The target is the protein component of ribonuclease P from Myxococcota, part of the enzyme that trims precursor tRNAs.

Target sequence: MRLRRRGEFLAVQGGGTKLHGRHILAIAQRQAEPGPRGRLGLTVTKKVGNAVVRNRIKRLLREWLRLHGWVPTGWDVVLVAKDSAARQLHPDDFATDLTRILRQLT

The starting binder, a 90-residue minibinder: MSPERRERLERLLRANARRFAESEDGEFDLDDDPDVPGEPSVDVAVRAVERAESASEAFGAAAAFVALSDDDEDEDEAEIVMEALEEYGQ

Structure prediction before any mutation:
Amino acid sequence: MRLRRRGEFLAVQGGGTKLHGRHILAIAQRQAEPGPRGRLGLTVTKKVGNAVVRNRIKRLLREWLRLHGWVPTGWDVVLVAKDSAARQLHPDDFATDLTRILRQLT
Amino acid sequence: MSPERRERLERLLRANARRFAESEDGEFDLDDDPDVPGEPSVDVAVRAVERAESASEAFGAAAAFVALSDDDEDEDEAEIVMEALEEYGQ
């Protein structure tokens, strides 16, 4: 096993954080100027499919977030759907990833 | 990488960063530009973070770099950009 010292520093120091799920990567940071609600960026990697497929995945992620309390107040979050997300066709298919990710922000 | 390509990739990162920072609803789609060839390099991303005009823009640039990179991206590169984000404004 090889540990990279710089990577260990960033993982420990906080501030901006990468959070890995099975189908979703999250990049999160506390808002420097806290607003009334969390902010969400969405993207889907090109490997997932065409624009129609990628837009459907974005809509599924938004739907899940709207139903489950949105991005926590005080946080900026960007969600990246990985190529394995192409097989996830229902909002609940991302639930495990999103629950785990959002729990770390609260 | 050519200077022209580097400049186009930096503009892509900064455009995404600005749209995120200026979002009224706290929501936006982060898209790659089909006319910009390739993925941004670490030095381009660090530069975009350092030149950001707000902490939200700095975060948007770092997040855009991570999001626009392939799933197989070297974690050391992402960590360098996240370190630049942590040091923003210090």
């Amino acid at each position: 096993m090889r540990l990279r010292r710089r990577g260990e520093f960033l993982a420990v120091q906080g501030g901006g954080t990468k959070l890995h799920g099975r189908h979703i990567l999250a990049i999160a940071q506390r808002q420097a100027e806290p607003g009334p609600r969390g902010r969400l960026g969405l993207t889907v990697t090109k490997k997932v499919g065409n624009a129609v497929v990628r837009n459907r995945i974005k809509r599924l992620l938004r739907e899940w977030l709207r139903l489950h309390g949105w991005v926590p107040t005080g946080w900026d979050v960007v969600l990246v759907a990985k190529d394995s997300a192409a097989r996830q066709l229902h909002p609940d298919d991302f639930a495990t990833d999103l629950t785990r990710i959002l729990r770390q922000l609260t | 990488m050519s200077p022209e390509r580097r400049e186009r990739l930096e503009r892509l990162l900064r455009a995404n960063a600005r749209r995120f920072a200026e979002s009224e609803d706290g929501e936006f789609d982060l898209d790659d530009d089909p006319d910009v060839p390739g993925e941004p390099s670490v030095d381009v991303a660090v530069r975009a973070v350092e030149r950001a005009e707000s902490a939200s823009e700095a975060f948007g640039a770092a997040a855009a770099f991570v999001a626009l990179s392939d799933d197989d991206e070297d974690e050391d590169e992402a960590e360098i950009v996240m370190e630049a984000l942590e040091e923003y404004g210090q």

The site is a β-sheet face bearing target I27 and V78, with a strand edge at target L40 and L42 and basic side chains nearby. All structures here are model-generated, and all effects on binding are predicted by scoring them, not measured. Each candidate makes substitutions in the template, the best design so far. Residues belong to the binder unless marked as the target's.

## Candidate 1: F20→L, E86→K

F20 rests against target R39, G41 and D76, and E86 against target G15. What follows from a smaller hydrophobe and a reversed charge?

The candidate greatly underperforms the template in silico and cannot be placed reliably on the target. Leucine may fill the ring's space poorly, but either substitution could be responsible.

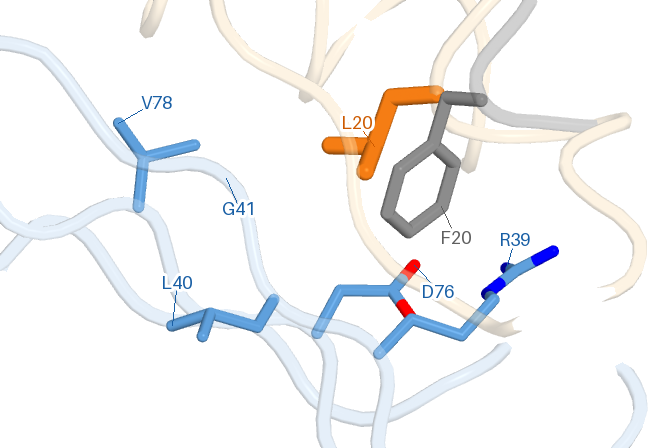
F20→L near target R39, G41 and D76, with the old side chain gray, the new one orange and target residues blue. In every panel, a dashed line is a polar contact in that particular model; the description keeps to bonds found in a majority of the models.

## Candidate 2: D25→Y, E79→W

D25 only grazes target R37, and E79 has no lasting partner. How do large aromatics fare in place of these acids?

In silico they underperform by a wide margin, leaving the binding mode uncertain. The sparse original contacts do not explain the loss.

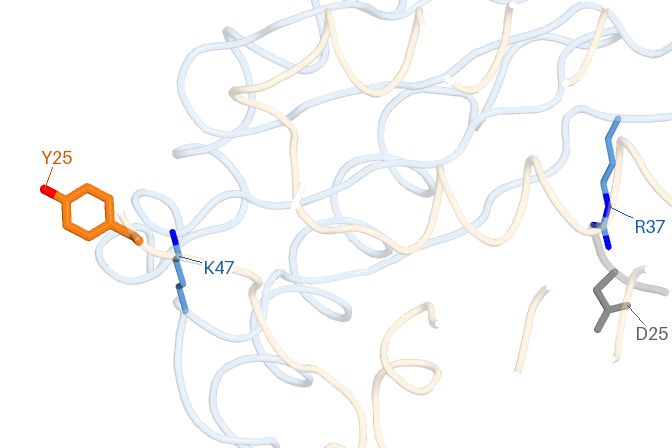
D25→Y, overlaid on the template's pose, with target R37 and K47.

## Candidate 3: E24→D, E27→D

E24 makes no consistent contact, while strand residue E27 lies against target W70 and forms a salt bridge with target R62. Does length matter when charge is kept?

This pair underperforms heavily in silico, with no dependable placement. Aspartate may be too short to reach the arginine, though the effect of E24→D cannot be separated.

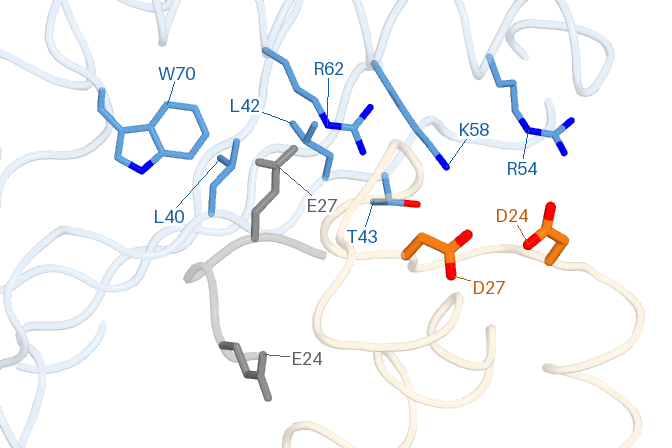
E27→D and E24→D, overlaid on the template's pose, with target K58, R62 and W70.

## Candidate 4: A55→P

A55, in the third helix, brushes target Q29 and A32. What does a proline do here?

It outperforms the template in silico and is carried forward. P55 settles against target A32, while L85 loses touch with target Q29. The ring probably offers a closer fit, and its restricted backbone may steady this part of the helix.

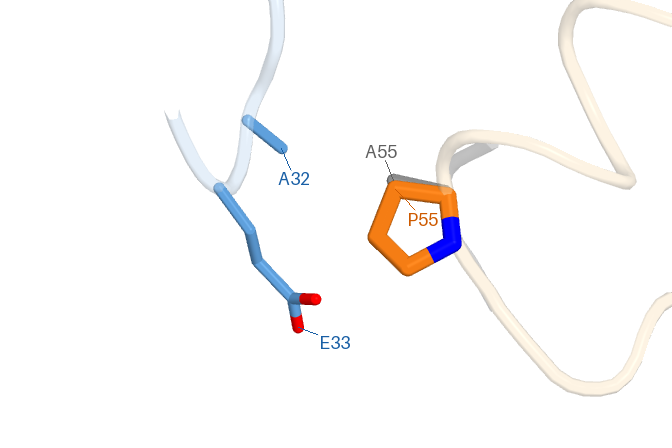
A55→P beside target A32 and E33.

## Candidate 5: V66→I, E86→R

V66 touches target K18 and I27, and E86 now just skims target Q13. What comes of an extra carbon at one and a positive charge at the other?

Together they underperform severely in silico. No trustworthy complex emerges, so there are no contacts to explain why.

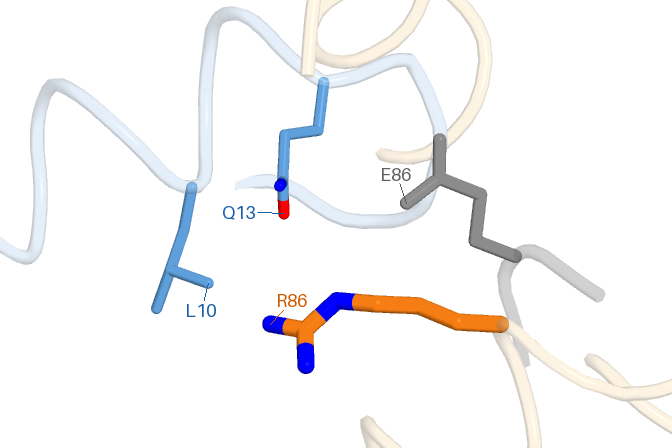
E86→R, overlaid on the template's pose, with target L10 and Q13.

## Candidate 6: F20→M, S23→Y, G26→A

F20 meets target R39, G41 and D76, S23 lightly touches target R39, and G26 pairs its backbone with target L40. How does this region respond to three substitutions?

The result underperforms the template by far in silico and lacks a convincing pose. Glycine may permit a backbone shape that alanine resists, although the lost phenyl ring or added tyrosine could matter as much.

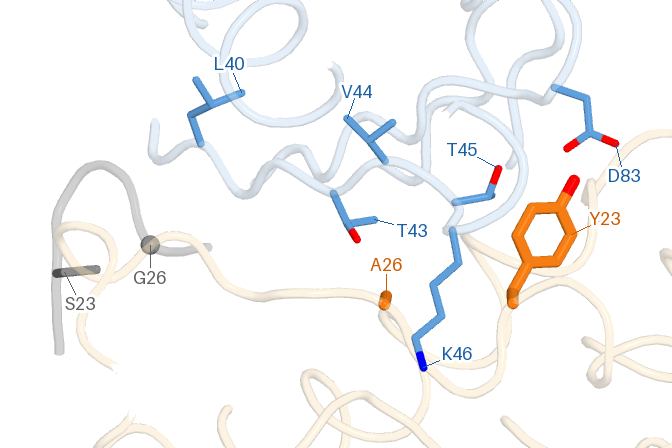
G26→A and S23→Y, overlaid on the template's pose, with target L40, T43 and V44.

## Candidate 7: L30→F, D33→L, E86→R

In the current template, loop residues L30 and D33 have no stable contacts, and E86 scarcely reaches target Q13. What happens with a more hydrophobic loop and an arginine in the fourth helix?

The trio outperforms in silico and becomes the template. The binder shifts, and F30 lies on target G41, L42 and V78, with a backbone hydrogen bond to that leucine. R86 meets target G15 and bonds to the backbone of target G16, while D31 gains hydrogen bonds to target T43 and V44. L33 stays unengaged.

A flat ring plausibly suits the space over a glycine, which has no side chain. Still, no substitution is isolated, and E86→R also appears in the rejected candidate 5.

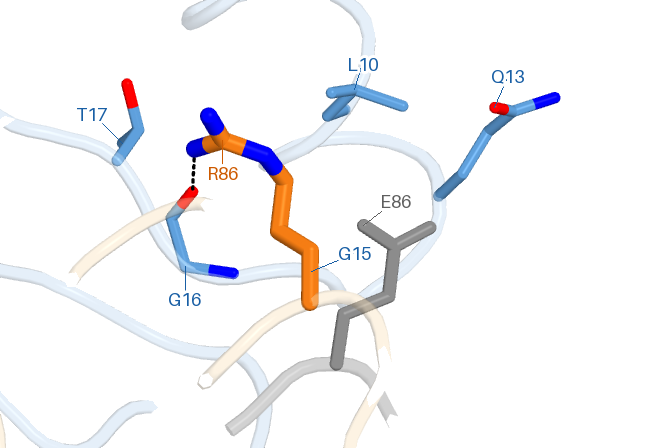
E86→R with target Q13, G15 and G16.

## Candidate 8: F30→L, M82→E

F30 covers target G41, L42 and V78, and M82 lies along target G16, T17, K18 and I27. What if leucine returns and methionine becomes an acid?

In silico the candidate underperforms sharply. The pose moves, L30 touches only target T43, E82 finds no steady partner, and D31 loses its bond to target V44. Both substitutions probably give up useful nonpolar packing, and a charge is costly to bury beside isoleucine.

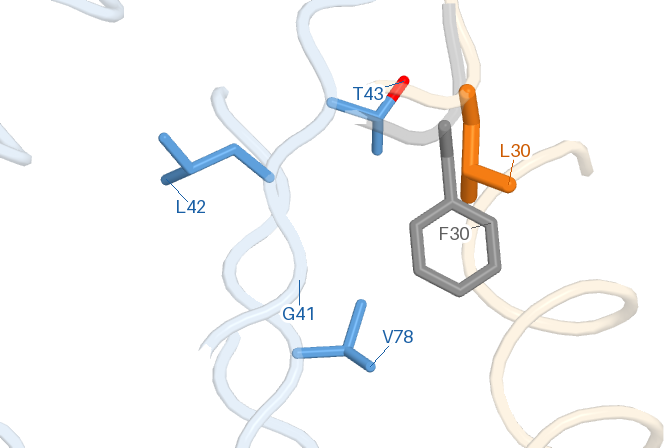
F30→L with target G41, L42, T43 and V78.

## Candidate 9: D70→Y

Loop residue D70 forms a salt bridge with target K47. How does an aromatic ring compare?

Tyrosine underperforms the template in silico. It leans on target T45 instead, and elsewhere F30 loses its packing with target L42 and E75 its salt bridge with target K18. A small acid seems better suited to this polar, lysine-bearing patch.

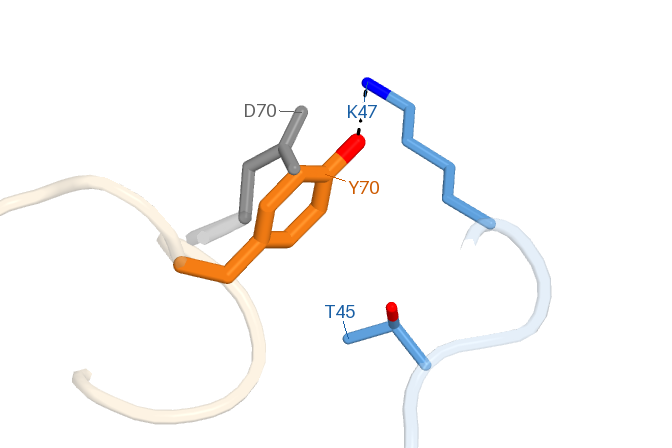
D70→Y beside target T45 and K47.

## Candidate 10: E27→K, R86→K

E27 pairs with the charge of target R62, while R86 engages target G15 and G16. What does lysine do at both positions?

The candidate underperforms greatly in silico. Each lysine hardly reaches the former partners, and F28 loses its backbone bond to target L40. Repulsion between K27 and target R62 is a likely cause, and K86 also lacks arginine's reach and broad hydrogen-bonding group.

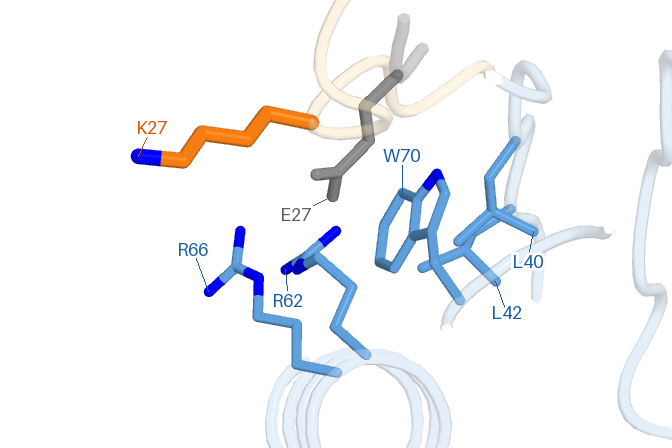
E27→K with target R62, R66 and W70.

## Candidate 11: V66→I, A78→S

V66 sits against target I27, and A78 against target K18. What is the effect of adding a carbon to one and a hydroxyl to the other?

This version outperforms in silico, so both substitutions enter the template. I66 stays on target I27, and S78 hydrogen-bonds to target K18. L85 gains contact with target G16, although D70 loses its salt bridge and F30 its packing with target L42.

A fuller hydrophobic fit and a polar partner for lysine may both contribute. V66→I is also part of candidate 5, so a rejected pair need not rule out its members.

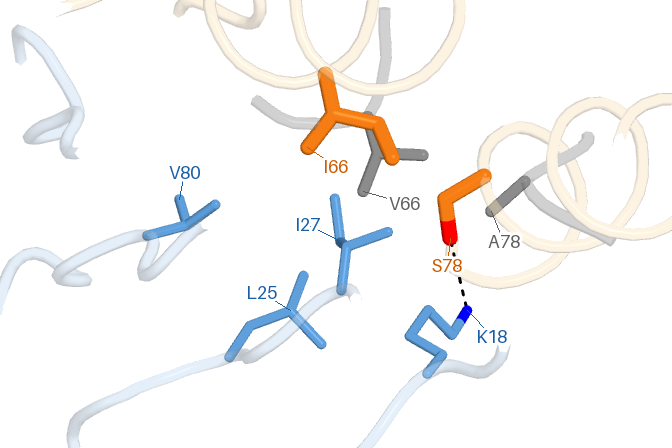
V66→I and A78→S with target K18, L25, I27 and V80.

## Candidate 12: Y88→F

Y88, near the binder's C-terminus, has no persistent contact with the target. Does removing its hydroxyl matter?

The candidate roughly matches the template in silico and is not adopted. F88 is equally unengaged, which probably explains the similar result.

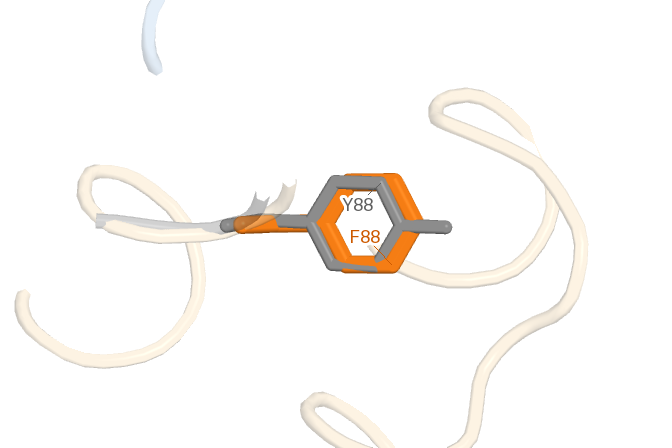
Y88→F, with no target residue near enough to draw.

## Candidate 13: F28→Y, E75→S

F28 pairs its backbone with target L40 and L42. E75 makes a salt bridge with target K18 and a hydrogen bond with target H20. Where do an added hydroxyl and a removed charge lead?

They outperform the template in silico, and both are kept. Y28 preserves the strand pairing, while S75 only brushes target K18. Elsewhere F20 gains contact with target G41, D31 with target K58, and S56 with target D76, as F20 and S23 lose backbone bonds to target R39. The substituted residues' own contacts do not explain the gain, which may come from small adjustments across the interface.

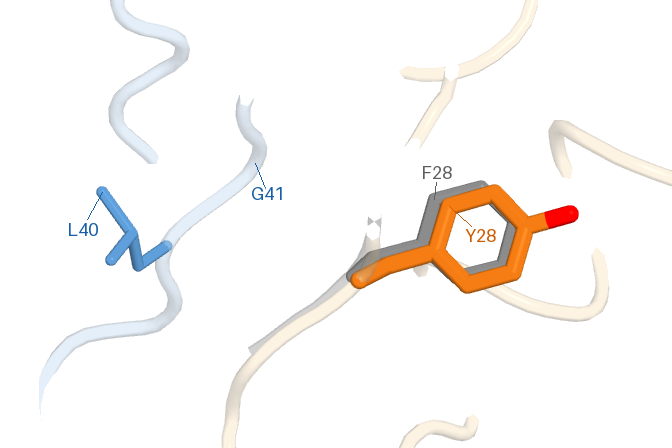
F28→Y beside target L40 and G41.

## Candidate 14: E27→Y, F30→I

E27 now forms salt bridges with target R62 and R66 and touches target L40 and W70. F30 covers target G41 and V78. How do tyrosine and isoleucine serve in their places?

By a large margin, they underperform in silico. Y27 contacts target L40, L42, R62 and W70, and I30 keeps its backbone bond while touching target G41, L42, T43 and V78. However, the salt bridges vanish and D70 lets go of target T45. Broader packing apparently cannot replace the charge pairing, though losing the F30 ring may also count.

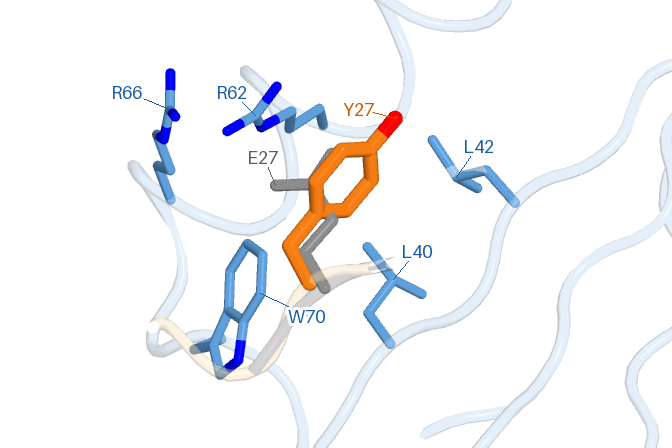
E27→Y with target L40, L42, R62, R66 and W70.

## Candidate 15: F30→L, D70→Q, D71→M

F30 rests on target G41 and V78, D70 hydrogen-bonds to target T45 and the backbone of target K46, and D71 grazes target L25 and V80. What results from trimming the hydrophobe and neutralizing both acids?

The combination strongly underperforms the template in silico. L30 touches target T43 but loses the backbone bond to target L42, Q70 meets target K47, and M71 has no regular partner. E27 also loses its bridge to target R66. As in candidate 8, leucine seems to anchor the strand less well, though again it is not changed alone.

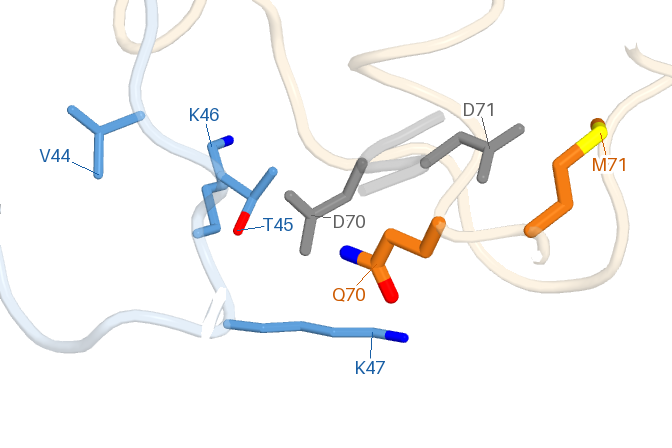
D70→Q and D71→M with target V44, T45, K46 and K47.

## Candidate 16: F20→Y, D70→Y

F20 lies against target R39, G41 and D76, and D70 holds target T45 and K46. What does tyrosine bring to each?

In silico this candidate underperforms drastically, and no reliable complex is predicted. D70→Y is unfavorable alone in candidate 9, and a hydroxyl at position 20 may add crowding.

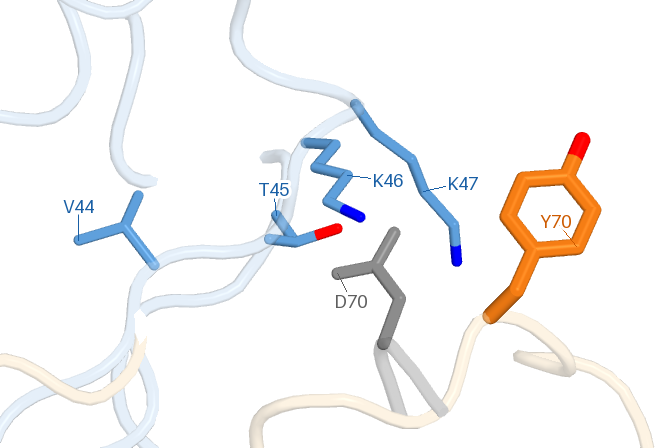
D70→Y, overlaid on the template's pose, with target T45, K46 and K47.

## What the predictions favor

The best design is candidate 13, which far outperforms the start in silico. It carries F28→Y, L30→F, D33→L, A55→P, V66→I, E75→S, A78→S and E86→R.

Its sequence: MSPERRERLERLLRANARRFAESEDGEYDFDDLPDVPGEPSVDVAVRAVERAESPSEAFGAAAAFIALSDDDEDSDESEIVMEALREYGQ

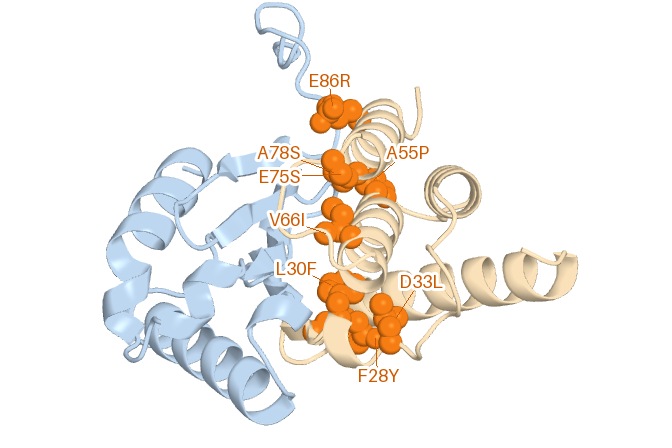
The whole final complex, with the target pale blue, the binder pale orange and side chains that differ from the start as orange spheres.

The predictions favor a binder that extends the target's sheet, pairing the backbone at positions 26, 28 and 30 with target L40 and L42. Phenylalanines at 20 and 30 cover target G41, while nonpolar F59, I66 and M82 gather around target I27. Proline at 55, against target A32, is the only gain traced to a single substitution.

Around this core, the favored side chains are polar: glutamate at 27 for target R62 and R66, aspartate at 70 for target T45 and K46, serine at 78 for target K18, and arginine at 86 for the backbone of target G16.

The predictions disfavor tyrosine at 70. They also argue against shortening, neutralizing or reversing E27, replacing F20, G26 or F30, and putting an acid at 82, although these warnings all rest on substitutions made in combination.